# Designing a minibinder for a DNA methyltransferase domain

The binder covers a largely helical surface of an N6 adenine-specific DNA methyltransferase N-terminal domain-containing protein from Pseudomonadota. Nonpolar side chains line much of this surface, with charged residues among them.

Target sequence: MNQQSLSAFIWSVADLLRGDYKQSDYGKVILPFTVLRRLDCVLEPTKAAVLSELAEKETQGLNPEPFLLRKSKQSFYNQSPLDLPKLLGDPDNISHNLFTYVQGFSPAVRDVFERFEFQAQVERLAKAVLISTQK

Starting binder, 70 residues: MSKLAKILKNATEKLSPDALSGKNYYDEAMKEWRKGFKKQLEEAIELVDEKLGSKEIVDFLKDMKKHLGL

Folding the sequences together gives this model.
């Protein structure tokens, strides 16, 4: 039977947070990571063009932001060379690299993650080790 | 492995463009935290719409709300 992958994500987070977060606070984790993943997906098709444009405009001494917005084809962009797959490829540095990745977003997106209090959740989750995991 | 790494891995793998296809299993177990989650999801939709105006992300979150019965 084919389970919806959204449901699988939500249950995996609920399982990990049980006993650590109150159930009323699960959305403080689920929702920012959902938004983060969707941002990564939406930006992926144009990311290489955005990074090339950044390098070019910095060489020219121009403010790159209006050019990056045009290249991203969105009202936002990310100028970090990281993406979610690359973060997973360096698990020992994932907390630091995730912070760097979020700082690469344009200002309005950074505001969204500040309103989510995302950095506080990231730090809490980075310190939480899977105790008594699958034996 | 930290909970951070596991959550990021699951988000990357499970929240693909086809995340809402297939059979939904959000039954009785979600019932107890549903009300708080609904409020948080509604707030996230408003925030993303206000700050980003991204139809694609807002629509995903609205579809998420609909598929979860919220």
């Amino acid at each position: 039977m084919n389970q919806q992958s959204l449901s699988a994500f939500i249950w995996s987070v609920a399982d990990l947070l049980r006993g650590d977060y109150k159930q009323s606070d699960y959305g403080k984790v689920i929702l920012p990571f959902t938004v983060l993943r969707r941002l990564d997906c939406v930006l992926e098709p144009t990311k290489a063009a955005v990074l090339s444009e950044l390098a070019e405009k910095e060489t020219q001494g121009l403010n790159p932001e209006p050019f990056l917005l045009r290249k991203s084809k969105q009202s936002f962009y990310n100028q970090s060379p990281l993406d979610l797959p690359k973060l997973l490829g360096d698990p020992d540095n994932i907390s630091h690299n995730l912070f760097t990745y979020v700082q690469g977003f344009s200002p309005a997106v950074r505001d969204v993650f500040e309103r989510f209090e995302f950095q506080a959740q990231v730090e809490r989750l980075a310190k939480a080790v899977l105790i008594s995991t699958q034996k | 492995m930290s909970k951070l790494a596991k959550i990021l891995k699951n988000a990357t793998e499970k929240l693909s463009p086809d995340a809402l296809s297939g059979k939904n299993y959000y039954d009785e177990a979600m019932k107890e935290w549903r009300k708080g989650f609904k409020k948080q999801l509604e707030e996230a939709i408003e925030l993303v719409d206000e700050k980003l105006g991204s139809k694609e992300i807002v629509d995903f979150l609205k579809d998420m709300k609909k598929h979860l019965g919220l």

All structures and outcomes here are computed, and none has been tested experimentally. Each candidate is compared with the parent sequence, the best design so far. Mutations are always in the binder, and the residues it touches are the target's.

## The long loop and its neighboring helices

Problem: A19N, E32S and F60N come together. Loop residue Ala19 shares backbone hydrogen bonds with target Ser5 and Leu6, Glu32 grazes Gln23, and Phe60 rests against Thr34 and Arg38. Do the mutations tend to improve or spoil predicted binding?

Solution: They tend to spoil it. Ser32 and Asn60 hydrogen-bond to target Gln23 and Arg38, but Asn19 loses the backbone pairing and Asn60 leaves Thr34. The new bonds probably cannot repay these losses.

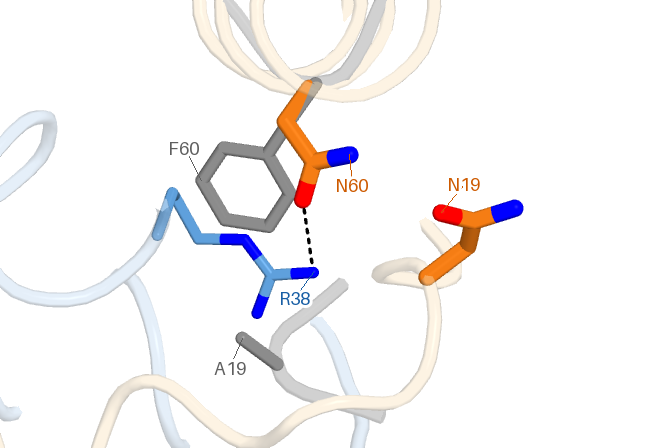
A19N and F60N near target Arg38, with the old binder overlaid, old side chains gray, new ones orange and target residues blue. These views use one predicted model apiece and draw its polar contacts as dashes; the text counts only contacts that most of the models share.

Problem: Tyr26, in the loop, brushes target Ser7. With Y26F, is modelled binding tightened or loosened?

Solution: Seemingly neither. Phe26 reaches target Ile10, but backbone hydrogen bonds to Ser5 and Leu125 disappear, perhaps cancelling the gain.

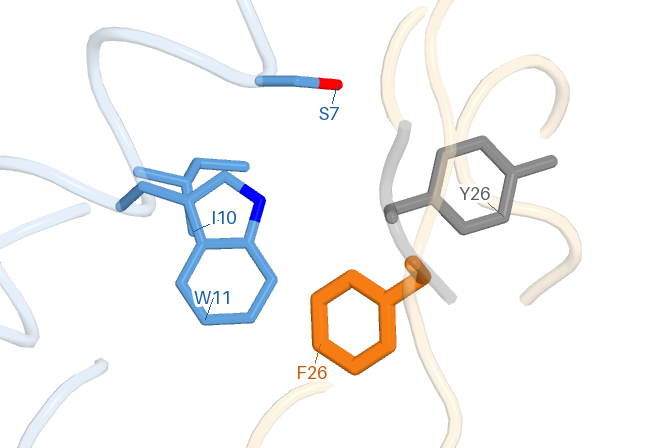
Y26F with target Ser7, Ile10 and Trp11.

Problem: Ala11, in helix 1, touches target Phe9, and its backbone hydrogen-bonds to Arg37. Would A11E hurt the binder's predicted grip?

Solution: Yes, it would weaken it. Glu11 finds no lasting partner, the binder shifts, and contacts with target Leu16 and Ala126 are lost. A charge probably suits this greasy spot poorly.

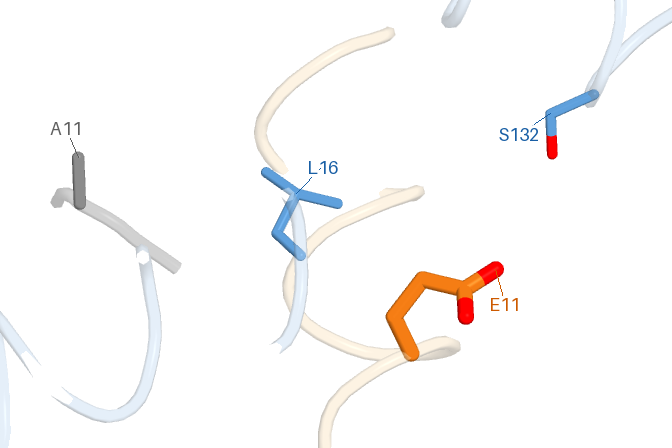
A11E with target Leu16 and Ser132, the old binder overlaid on the new pose.

Problem: Leu68, in helix 3, lies against target Ile10. Does L68A tend to improve or spoil computed binding?

Solution: It tends to spoil it. Alanine seems too short to reach target Ile10, and backbone hydrogen bonds elsewhere also go.

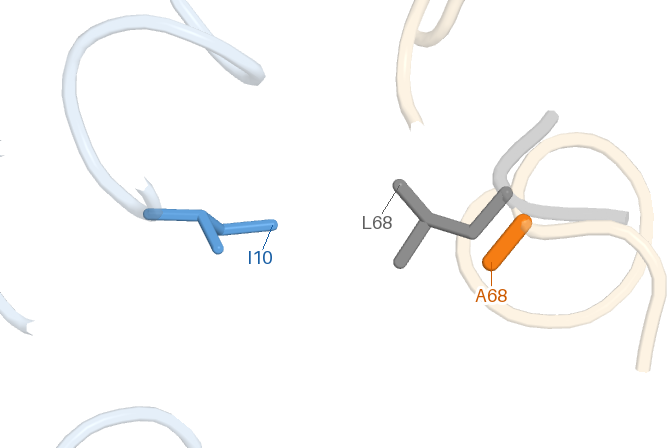
L68A with target Ile10.

## Helix 1 and the loop beyond it

Problem: Ala5 only skims target Leu88 and Ile94. With A5L, is predicted binding tightened or loosened?

Solution: Tightened, by the look of it. Leu5 settles against target Pro91 and Ile94, plausibly burying enough nonpolar surface to outweigh lost hydrogen bonds to Ser5 and Arg37. This candidate becomes the parent sequence.

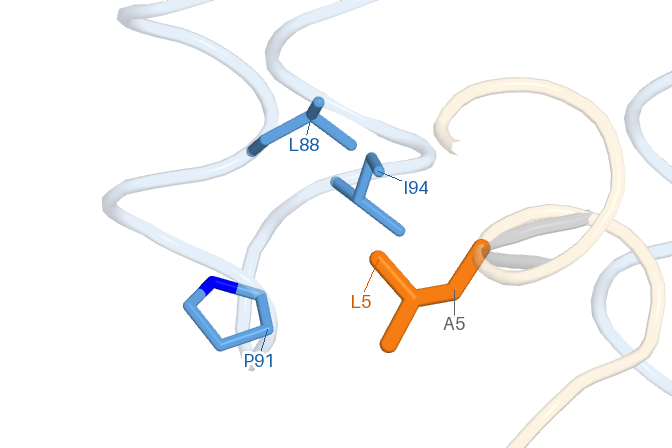
A5L with target Leu88, Pro91 and Ile94.

Problem: Lys14 lies against target Ser5, Ala8 and Phe9, while Tyr26 and Met30 have no steady partners. Would K14N, Y26F and M30P together hurt the modelled grip?

Solution: No, they would improve it. Asn14 keeps only target Ser5, Phe26 meets Ile10, and Pro30 meets Gln23. Binder Trp33 also gains Trp11 and Ala14. Proline may steady the loop, though no mutation can take sole credit. All three join Leu5 in the parent sequence.

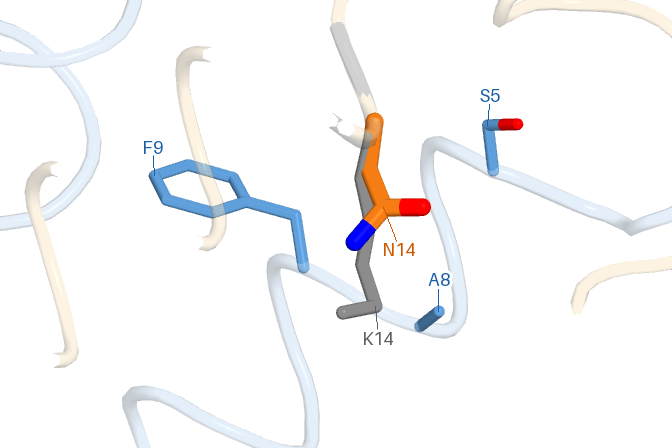
K14N with target Ser5, Ala8 and Phe9.

Problem: Ala11 touches target Phe9, Leu15 sits among Leu6, Phe9, Thr34 and Arg37, and Ala19 pairs with the Leu6 backbone. Do A11I, L15V and A19L improve or spoil predicted binding?

Solution: They seem to do neither. Ile11 adds target Phe33 and Arg37, and Leu19 keeps its pairing while reaching Phe9. The shorter Val15 gives up Leu6, Thr34 and a backbone hydrogen bond to Arg38, so gains and losses may balance. The parent sequence stays.

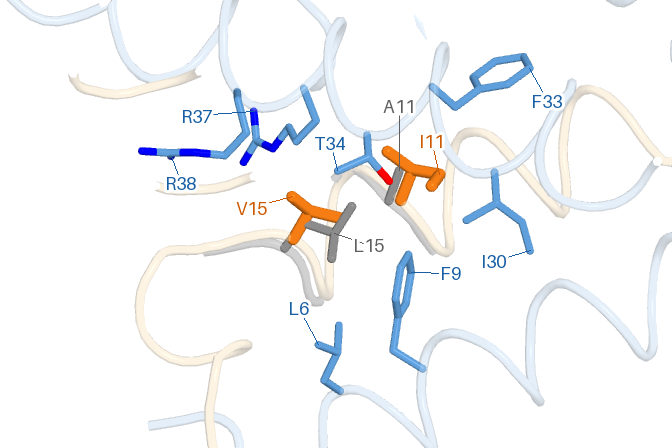
L15V and A11I with target Leu6, Phe9, Phe33, Thr34, Arg37 and Arg38.

Problem: Ser2 touches target Ala126. Lys3 forms a salt bridge with Asp20 and hydrogen bonds to the Leu16 and Ala128 backbones, and Leu15 occupies the site by Phe9. With S2V, K3Y and L15W, is computed binding tightened or loosened?

Solution: Loosened greatly, by the look of it. Val2 moves to target Val129 and Trp15 keeps leucine's neighbors, but Tyr3 loses the salt bridge and hydrogen bonds. Removing that positive charge is the likeliest cause, though tryptophan's bulk may contribute.

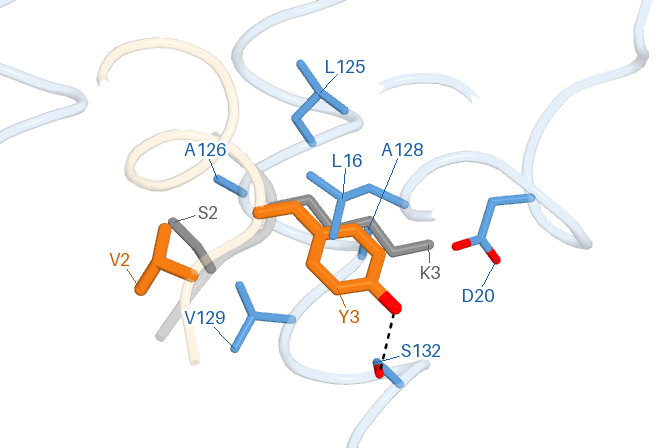
K3Y and S2V with target Leu16, Asp20, Ala126, Ala128 and Val129.

## Around the target's first helices

Problem: Lys23 grazes target Gln4 and Ser7, Pro30 touches Gln23, and Gln40 hydrogen-bonds to the Ser24 and Gly27 backbones. Would K23P, P30N and Q40S hurt the predicted grip?

Solution: Yes, they would weaken it. Pro23 touches target Gln3 and Asn30 hydrogen-bonds to Gln23, but Ser40 loses glutamine's hydrogen bonds. Its short reach, or the relocated proline, may be responsible.

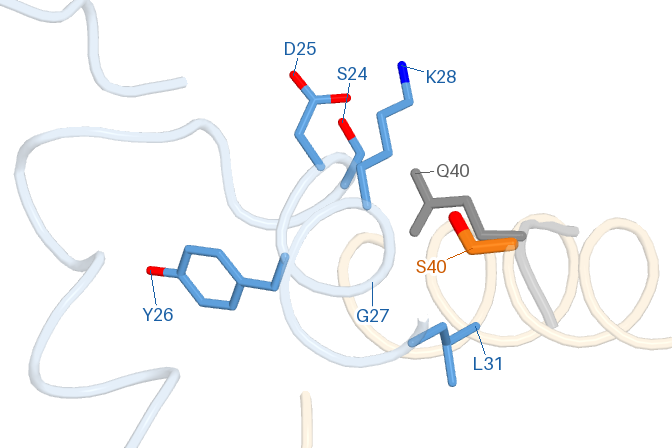
Q40S with target Ser24, Gly27 and their neighbors.

Problem: Ser16 skims target Arg37 and Arg38, Lys23 grazes Gln4 and Ser7, and Phe60 covers Thr34 and Arg38. Do S16Q, K23H and F60Y improve or spoil modelled binding?

Solution: Neither, it seems. Gln16 touches target Met1 and bonds to Arg38 through its backbone, while His23 has no steady partner. Tyr60 keeps phenylalanine's contacts, suggesting that either ring serves. None is carried forward.

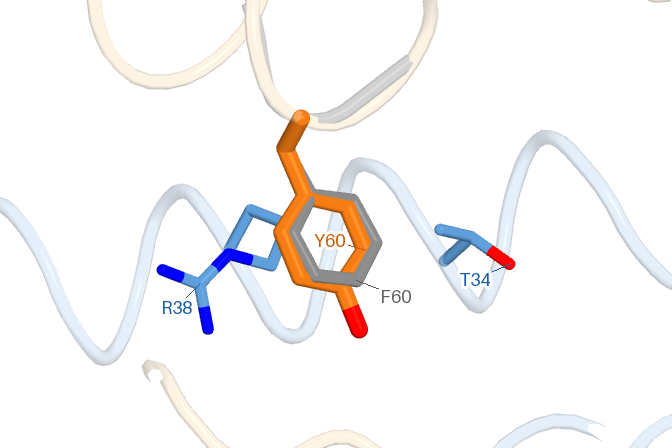
F60Y with target Thr34 and Arg38.

Problem: Lys23 has only slight contact with target Gln4 and Ser7. With K23R alone, is predicted binding tightened or loosened?

Solution: Seemingly neither. Arg23 merely brushes target Ser7, so this position probably contributes little.

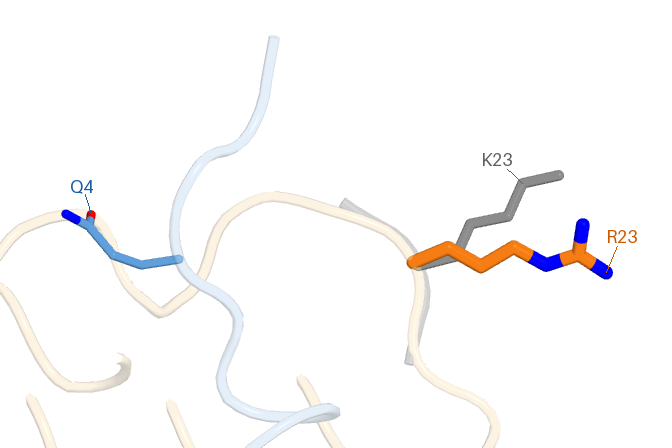
K23R with target Gln4.

Problem: Asn10 touches target Phe9 and hydrogen-bonds to Ser12, Asn14 touches Ser5, and Phe26 meets Ile10. Would N10D, N14K and F26Y hurt the computed grip?

Solution: Yes, they would weaken it. Asp10 keeps its contacts and Lys14 regains target Ala8 and Phe9, but Tyr26 leaves Ile10 and binder Trp33 loses Ala14. The reduced nonpolar contact, or a new negative charge beside Phe9, could explain this.

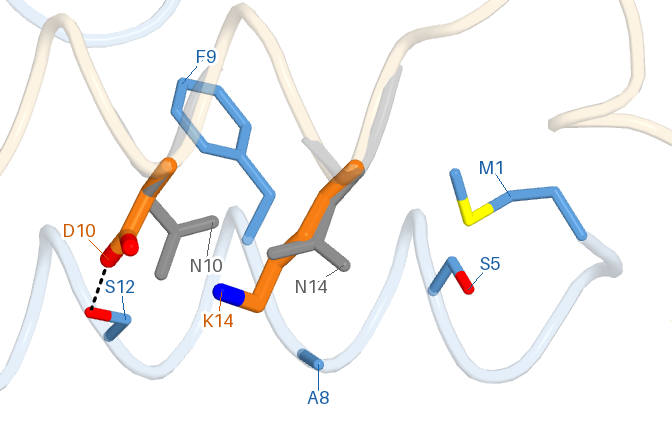
N14K and N10D with target Ser5, Ala8, Phe9 and Ser12.

Problem: Gly22, in the loop, has no lasting target contact. Does G22A tend to improve or spoil predicted binding?

Solution: It tends to spoil it. Ala22 gains a backbone hydrogen bond with target Gln3, so contacts do not explain the result. The loop may need a bend that glycine adopts more easily.

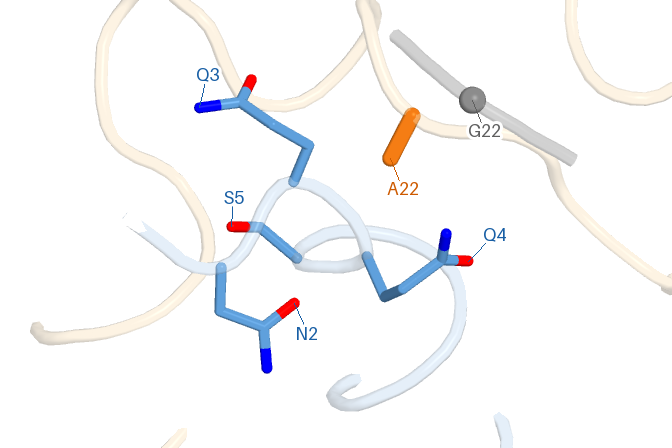
G22A with target Asn2, Gln3, Gln4 and Ser5.

Problem: Lys6 lies against target Leu16, Lys23 grazes Gln4 and Ser7, and Phe26 meets Ile10. With K6L, K23D and F26Y, is modelled binding tightened or loosened?

Solution: Loosened, by the look of it. Leu6 adds target Leu130 and Asp23 skims Gln3, but Tyr26 again leaves Ile10. Phenylalanine may matter in this parent sequence, although Y26F alone makes little difference in the starting binder.

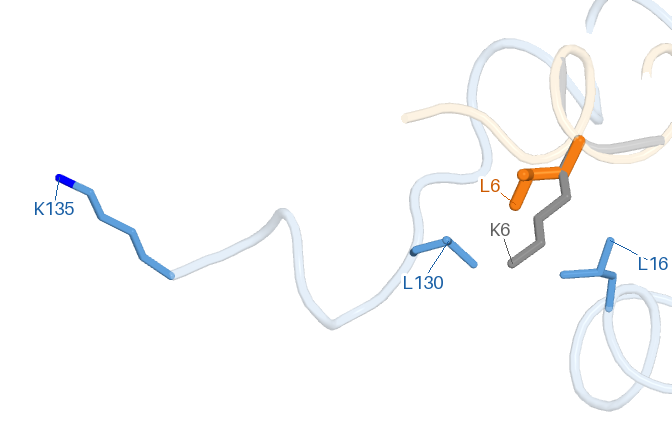
K6L with target Leu16, Leu130 and Lys135.

## Along the binder's three helices

Problem: Leu5 touches target Pro91, Trp33 lies among Ile10, Trp11, Ala14, Gln23 and Tyr26, and Gln40 bonds to Ser24 and Gly27. Would L5A, W33F and Q40H hurt the predicted grip?

Solution: No, it should hold steady. Ala5 loses target Pro91, Phe33 trades Gln23 for Ile30, and His40 spreads over Asp25, Gly27, Lys28 and Leu31, bonding to the Lys28 backbone. The rings may compensate for the lost leucine, or Leu5 may matter less here. The parent sequence stays.

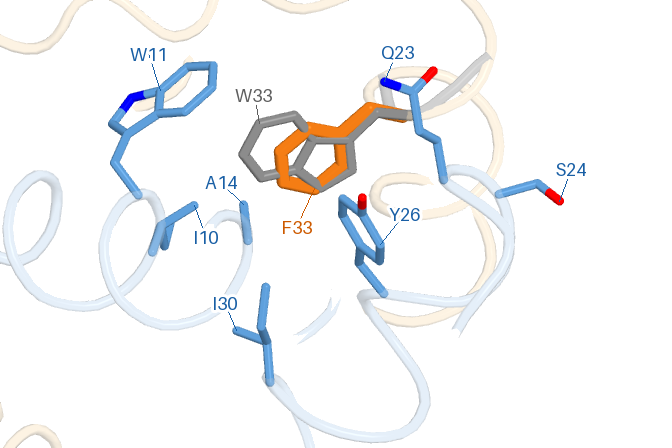
W33F with target Ile10, Trp11, Ala14, Gln23, Tyr26 and Ile30.

Problem: Gln40 hydrogen-bonds to the backbones of target Ser24 and Gly27. Does Q40H alone improve or spoil computed binding?

Solution: It seems to do neither. His40 loses those bonds but lies against target Asp25, Gly27, Lys28 and Leu31, apparently an even trade.

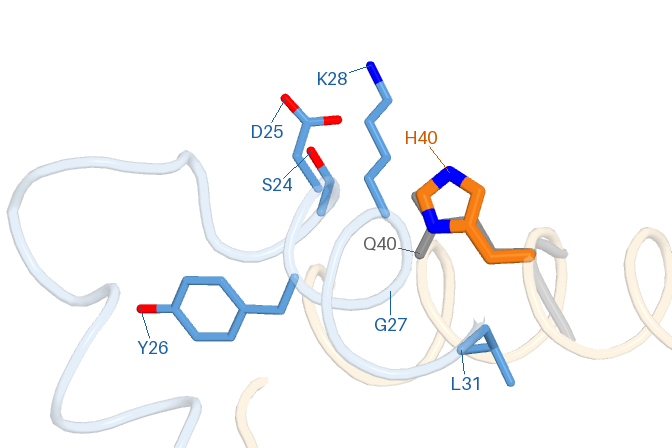
Q40H with target Ser24, Asp25, Gly27, Lys28 and Leu31.

Problem: Glu56, in helix 3, forms a salt bridge with target Arg38 and touches Val42. With E56Q, is predicted binding tightened or loosened?

Solution: Seemingly neither. Gln56 keeps target Val42 and hydrogen-bonds to Gln74, which may replace the salt bridge.

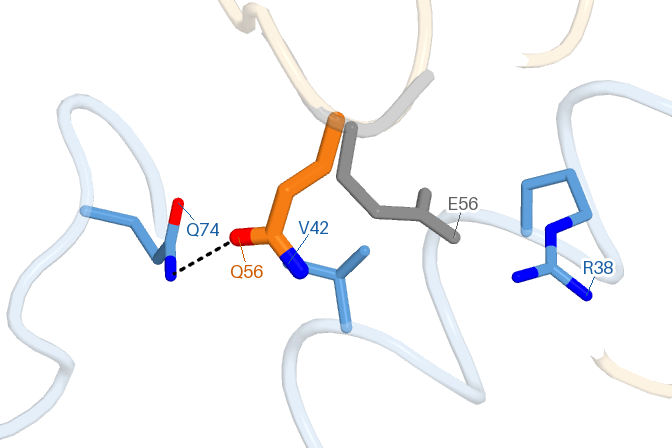
E56Q with target Arg38, Val42 and Gln74.

## The whole interface

The best design carries A5L, K14N, Y26F and M30P. It is predicted to bind far better than the starting binder, with a confidently modelled interface.

Final sequence: MSKLLKILKNATENLSPDALSGKNYFDEAPKEWRKGFKKQLEEAIELVDEKLGSKEIVDFLKDMKKHLGL

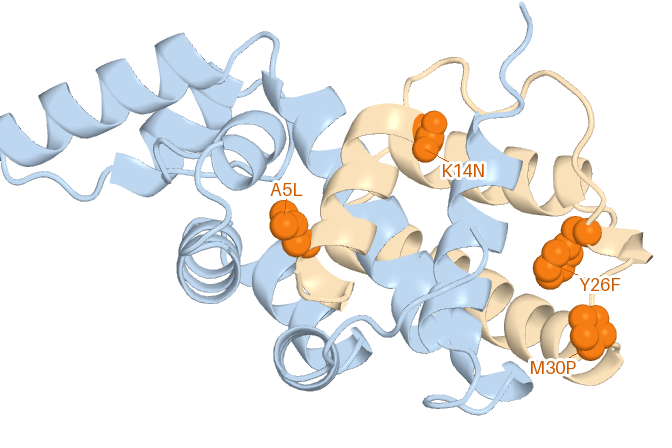
The final complex, with the target pale blue, the binder pale orange and the changed side chains as orange spheres.

The predictions favor broad nonpolar contact. Binder Leu4, Ile7 and Leu8 gather around target Phe33, with Leu5 reaching Pro91 and Leu15 beside Phe9. Binder Phe26, Trp33 and Leu68 surround target Ile10. Binder Phe37, Leu41, Leu47 and Leu52, none of them varied, extend the interface across target Leu31, Phe116 and Val112.

Among the binder's polar positions, the models favor Lys3 facing target Asp20, and glutamine or histidine at 40. They also favor an uncharged, nonpolar residue at 11, an aromatic ring at 33 and 60, and a loop with Gly22 and Pro30. Glu56 can give up its charge, and position 23 accepts arginine or histidine.

The clearest mutations to avoid are A11E, G22A and L68A, each predicted to weaken binding alone. Tyr3, Asn19, Ser40, Asn60 and a return to Tyr26 are also suspect, though each loses only in combination with other mutations.